# Mutating a nanobody against a DUF1292 protein

The target was a small, acidic DUF1292 domain-containing protein from the Terrabacteria group. The site spanned a largely hydrophobic helix, the neighboring strands, and a loop and C-terminal tail both rich in acidic residues.

Target sequence: MKVDTIVEMENGENFYIADETVQNGVKYYLANKVDENDEPTTDTKIFKETLDGNDIYLDVVKDESELNYLGAIFLANFSNDLEEEA

Starting nanobody: QVQLQESGGGLVQAGGSLRLSCAASGNTFSIRGAGWYRQAPGKERELVAGILDEDIRVYADSVKGRFTISRDNAKNTVYLQMNSLKPEDTAVYYCAVVVTRPGDPRLRYAYWGQGTQVTVSS

Here is the predicted structure of the unmutated complex.
């Protein structure tokens, strides 16, 4: 998946890919569900990328310890990649 | 521009509770992430708690189980409920939010509060 793109899930829901990280060889995405105008909402998920041969699967991360770990990483990324309003 | 108004700090006895609030106001924006940081004299600023969504919340080990971060999207306000306070929680607490604006979700802007003193007496 590519950051700054909208992806459609198997259930028909669309998500904006806001950020990515690789941890222990596994790729994760921070994503926001989009509304009918393709604007990101506050409904936020972390997806785990799983490779099965040539197929790529995204699963929602639900484990509390994993969310705490990945959440800290994505929050730190926000602090490092900021624009200034003039 | 976005302005942050922090409130809820003060002096409290050990074992007590405080609730910090951080209200964001300004032209149209959406909060993508928020957190509370603290800095005690002679120490570096540290993340106390952060929130990306209701089920994506982060806590420093020293506050886990005692502090709860939450957010009210209708009010653009972030809260830190601090229970079972200890003297070592004494610090200036800073709210930070990261926002985006409609139509340009790649551009992220951070805003910091001015800080509110929390003092926990023994």

Residues are numbered sequentially along each chain, not by an antibody scheme. All structures and outcomes here were computed, and no affinity was measured. Each candidate was built on, and compared with, the best design so far, called the incumbent. Mutations always refer to the nanobody.

## R32S/G50H/P105I

First came R32S/G50H/P105I, which was predicted to hurt binding badly. In the starting design, CDR1's R32 had rested against target P40, CDR3's P105 against target Y16 and P40, and CDR2's G50 had just grazed target L75. The candidate gave no reliable structure, so the damage could not be traced to any one mutation.

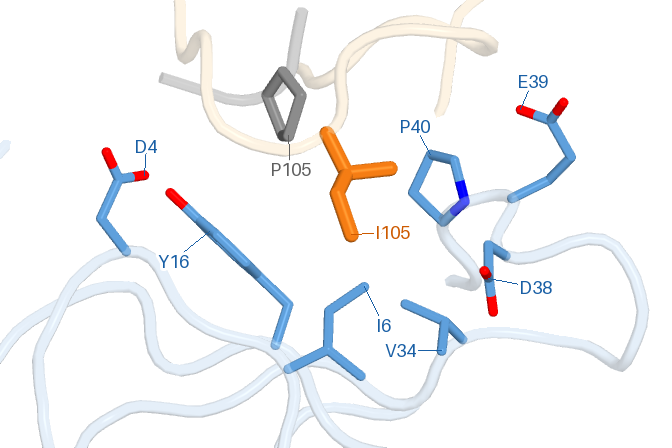
P105I near target Y16, V34 and P40, with the old side chain in gray, the new one in orange and target residues in blue. The close-ups each come from a single predicted structure, whose polar contacts are dashed; a bond that most other predictions lack is treated as absent in the text.

## L52F/V58F

Per the model, binding after L52F/V58F fell far below the incumbent's. Both CDR2 rings reached further than the residues they replaced. F52 added target L30, T44 and F74 to L75 and F78, while F58 added target N68 to G71, A72 and L75. However, the pose shifted, and framework N73 lost its hydrogen bond to target T42. Broader hydrophobic contact was not enough here.

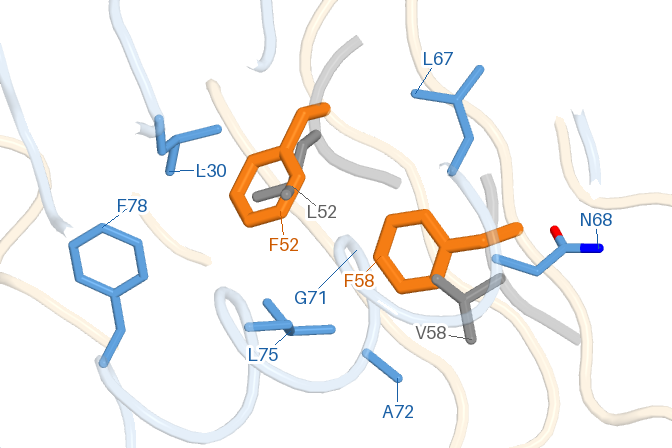
L52F/V58F beside target L30, N68, A72, L75 and F78.

## S30I/V58F

The S30I/V58F variant was predicted to lose affinity. S30 in CDR1 had brushed target T42, but isoleucine found no stable partner. F58 again lay along the target helix, and N73 again parted from target T42. An exposed isoleucine might have been a cost, though the two mutations were not separated.

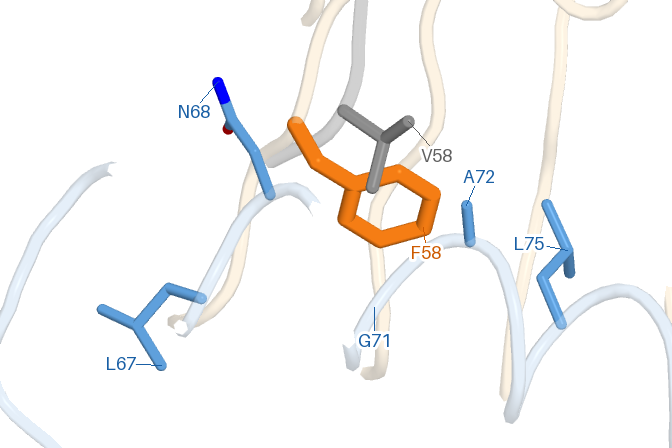
V58F alongside target N68, G71, A72 and L75.

## R108W/Y109K

Next was R108W/Y109K in CDR3, with a large predicted drop in binding. R108 had hydrogen-bonded to the backbone of target A18 and paired backbones with target E83. Tryptophan touched target A18, N32 and F78 but made neither bond. Y109 had lain along target E83, E84 and E85, whereas lysine hardly reached E85 despite its complementary charge. The salt bridge from R101 to target E85 also disappeared, suggesting a looser hold on the tail.

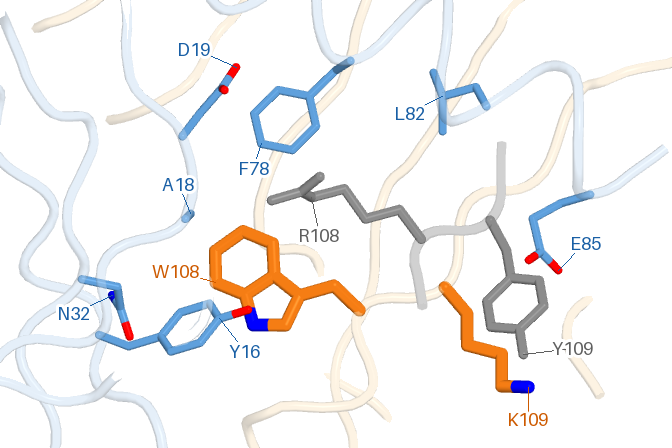
R108W/Y109K near target A18, N32, F78 and E85.

## L52F/V58F/P102R

Modelled binding after L52F/V58F/P102R moved sharply downward. The two rings covered much the same hydrophobic surface as before. P102 in CDR3 had skimmed target E39, but arginine made no lasting contact, and neighboring G103 lost its backbone hydrogen bond to that glutamate. Adding a positive charge did not rescue the pair of phenylalanines.

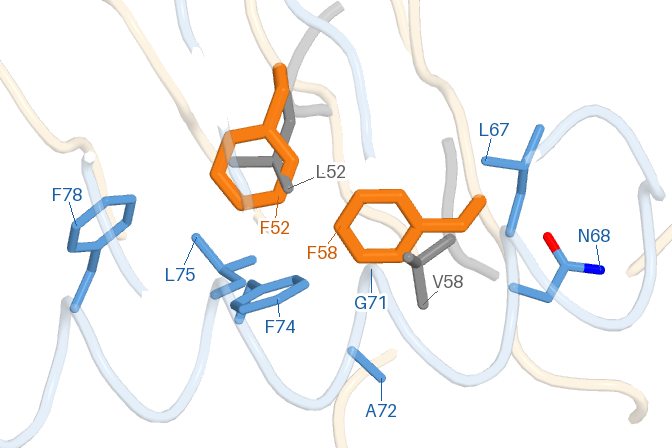
L52F/V58F against target N68, G71, F74, L75 and F78.

## G50N/D53H

The G50N/D53H variant was expected to lose much of its affinity. D53 in CDR2 had sat close to the like charge of target D43, but it had also hydrogen-bonded to the backbone of target T44. No dependable pose emerged. Losing that bond or crowding the space at G50 could have been responsible.

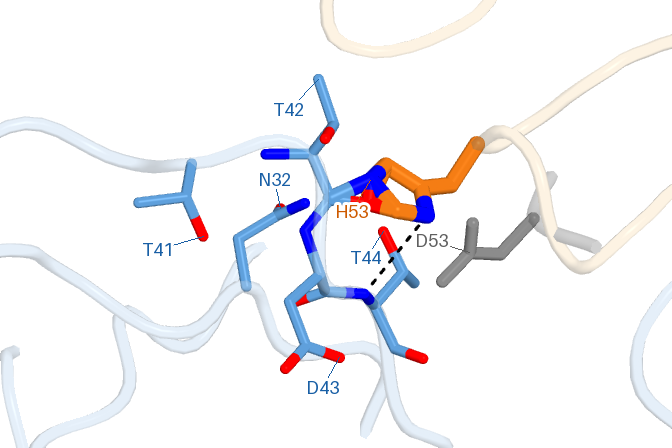
D53H near target T42, D43 and T44.

## I51H/Y109N

I51H/Y109N was predicted to weaken binding. Position 51 in CDR2 stayed at the fringe of target L75. Asparagine at 109 gave up the tyrosine's contacts with target E83, E84 and E85 and only grazed D81, and the pose shifted. The short amide probably could not replace a broad ring against the tail.

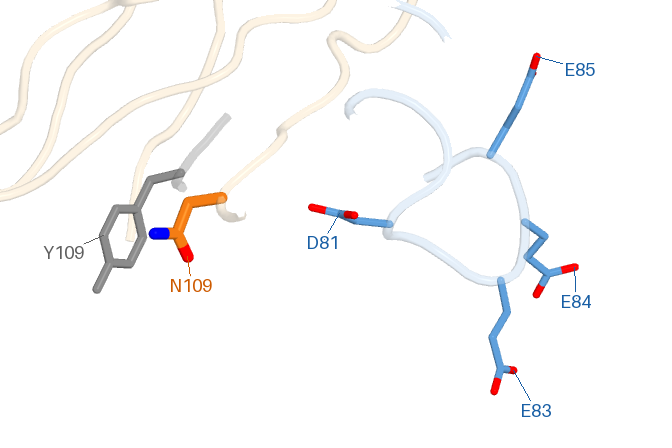
Y109N near target D81, E83, E84 and E85.

## I51A/Y109R

Per the model, binding after I51A/Y109R dropped steeply. A51 remained marginal to the interface. R109 formed a salt bridge with target E85 but lost the tyrosine's wider contact, and V58 came away from target L75. All the replacements at 109 were consistent with shape mattering more than charge there, although each came with another mutation.

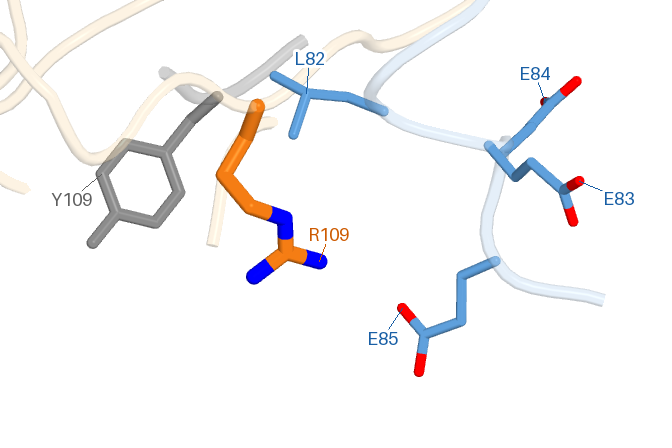
Y109R beside target E83, E84 and E85.

## D53Y/D55V

The D53Y/D55V variant was predicted to bind far more weakly. Y53 traded the backbone hydrogen bond with target T44 for one with target N32, and also touched target F78. Position 55 in CDR2 went from brushing target L67 to brushing T42 and T44. Removing the apparent repulsion with target D43 brought no net benefit, perhaps because D53 had helped position the loop. The starting design remained the incumbent.

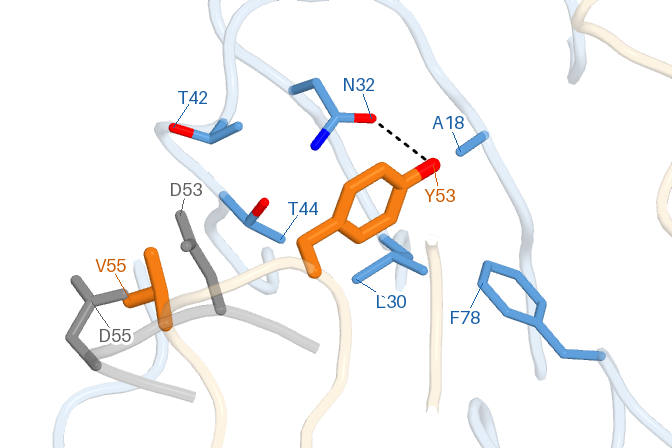
D53Y/D55V near target N32, T42, T44 and F78, with the old binder laid onto the new pose.

## R32N/V58F/A110F

Then came R32N/V58F/A110F, which was predicted to help binding and became the incumbent. In CDR3, A110 had touched only target L82, while phenylalanine also reached F78 and S79, a plausible fit for a large nonpolar ring. The nanobody's N32 left target P40 and sat loosely near target N32, T41 and T42. F58 made its familiar helix contacts.

Since V58F had also appeared in weaker candidates, its companions probably mattered, but neither was tested alone. The bond between N73 and target T42 was lost here too, so that loss alone could not explain the earlier declines.

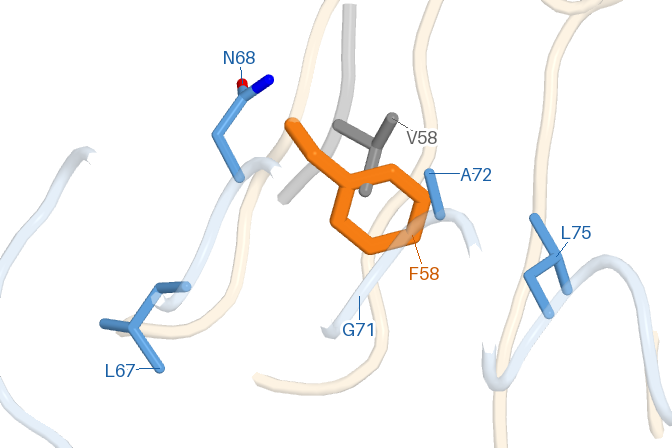
V58F against target N68, G71, A72 and L75.

## L52F/P102R

Modelled binding after L52F/P102R moved upward, and both mutations were carried forward. In the incumbent, L52 had lost contact with target L75 and F78, leaving a backbone hydrogen bond to target T44. F52 regained both and also met target L30, T44, G71 and F74. Position 102 had no steady partner before or after.

This candidate differed from the much weaker L52F/V58F/P102R only by R32N and A110F, so the outcome depended on one or both of those being present.

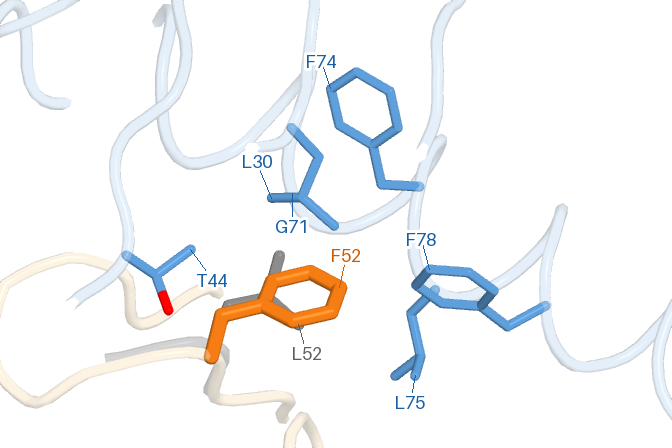
L52F among target L30, T44, G71, F74, L75 and F78.

## G35L/R106K

The G35L/R106K variant was expected to lose a great deal of affinity. G35 in CDR1 had been just within reach of target L75, and R106 in CDR3 had leaned on target D4. The model could not place the candidate with confidence. Leucine may have needed room that glycine had left free, but the effect of lysine could not be ruled out.

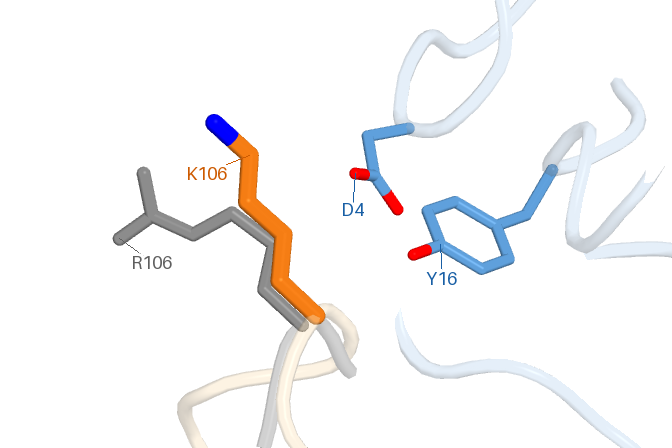
R106K near target D4 and Y16.

## S30I/D104N

S30I/D104N was predicted to strengthen binding and became the new incumbent. Neither position had held a steady contact. I30 now settled against target P40, T41 and T42, whose ring and methyl groups offered nonpolar surface. The nanobody's N32 gained a hydrogen bond to the backbone of target T41, and T100 reached target P40.

N104 in CDR3 only grazed target P40, though shedding a negative charge near an acidic loop may have helped. Isoleucine had found no partner in S30I/V58F, so its fit apparently depended on the surrounding residues.

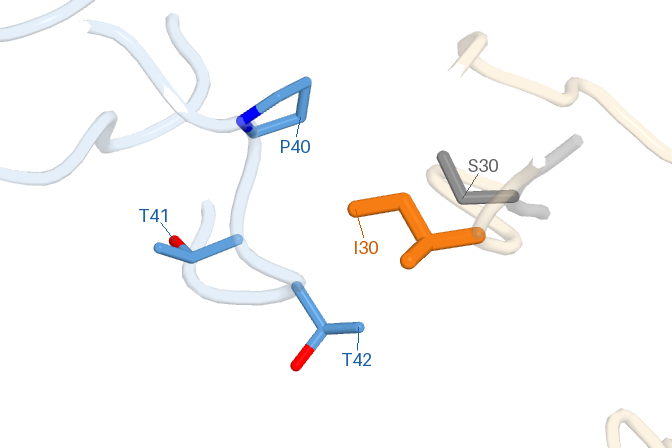
S30I beside target P40, T41 and T42.

## F58M/R101P/F110Y

Per the model, binding after F58M/R101P/F110Y fell a long way. M58 touched the same helix residues as phenylalanine. Proline at 101 in CDR3 removed the salt bridge to target E85. Y110 kept target F78 and L82 but lost S79 and the backbone pairing with E83. Weaker attachment to the tail was a plausible cause, with no single mutation isolated.

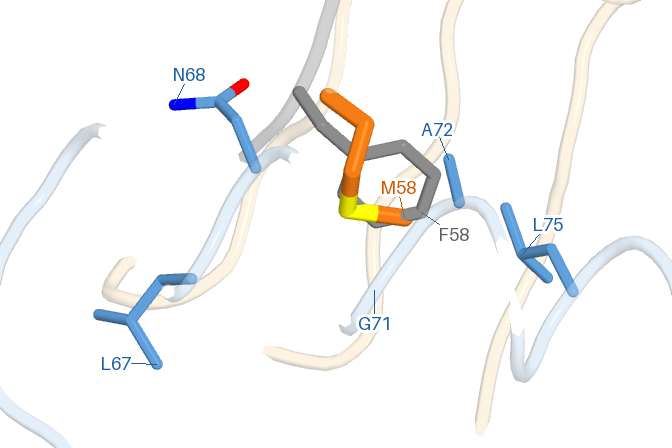
F58M alongside target N68, G71, A72 and L75.

## I30T/G103S

The I30T/G103S variant was predicted to lose affinity. The smaller, more polar T30 gave up target P40 and T41 and scarcely reached T42. S103 in CDR3 lacked glycine's backbone hydrogen bond to target E39. The nanobody's N32 and T100 also lost their contacts with this loop, so the decline probably reflected a weaker grip on it.

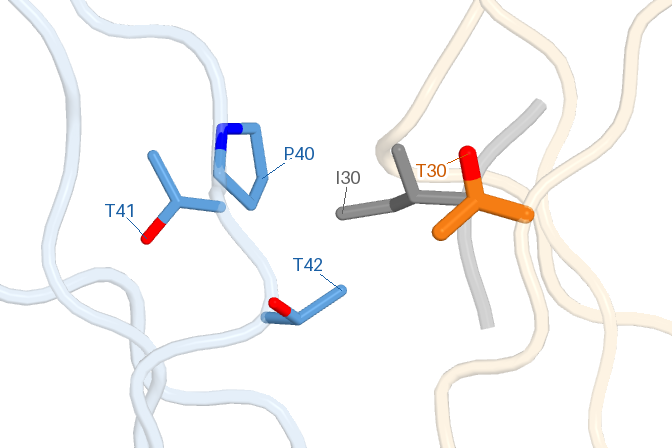
I30T near target P40, T41 and T42.

## F58E/P105V

F58E/P105V was predicted to hurt binding. E58 touched the same residues as phenylalanine but put a negative charge against a largely nonpolar helix on an acidic target, which was likely unfavorable. V105 kept target V34 and P40 while trading Y16 for I6 and E39. F52 also slipped off target G71. The incumbent was retained.

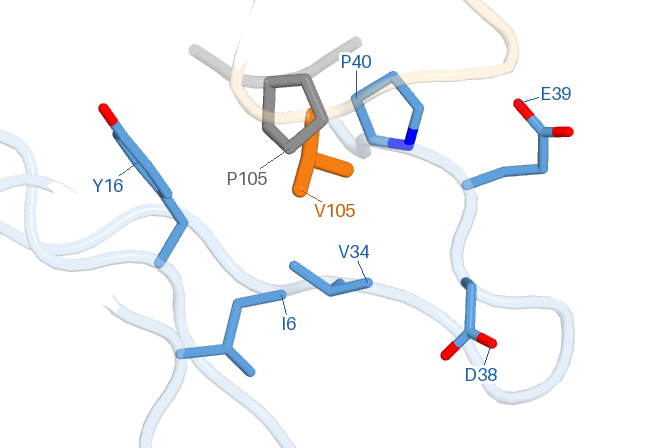
P105V among target I6, Y16, V34, E39 and P40.

## The final design and what the target wants

The best design was the incumbent established by S30I/D104N. It carried S30I/R32N/L52F/V58F/P102R/D104N/A110F and had a confidently modelled interface, with predicted binding far better than the start.

Final nanobody: QVQLQESGGGLVQAGGSLRLSCAASGNTFIINGAGWYRQAPGKERELVAGIFDEDIRFYADSVKGRFTISRDNAKNTVYLQMNSLKPEDTAVYYCAVVVTRRGNPRLRYFYWGQGTQVTVSS

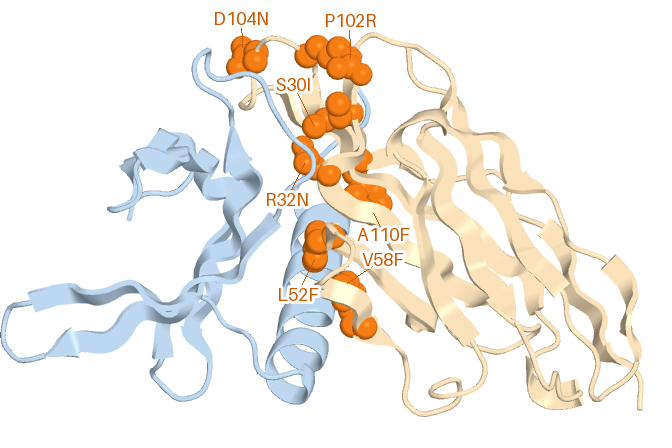
The whole final complex, with the target in pale blue, the nanobody in pale orange and side chains that differ from the start as orange spheres.

The predictions favored phenylalanines at nanobody positions 52, 58 and 110, covering the target's hydrophobic surface from N68 to L82. Those at 52 and 58 appeared in improved designs only alongside R32N/A110F. Along the target loop from E39 to T42, the favored combination was nonpolar I30, hydrogen-bonding N32 and glycine at 103, with neutral N104 nearby.

The acidic ends of the target were met by R106 at target D4 and R101 at target E85, with the ring of Y109 along the tail. D53 held the backbone of target T44 despite the nearby like charge, R108 hydrogen-bonded to target N32, and P105 sat against target Y16, V34 and P40.

The predictions disfavored candidates that enlarged G35 or G50, replaced D53, put glutamate at 58, or swapped Y109 for an amide or a positive charge. Because mutations always came in groups, these preferences are best read as applying to combinations.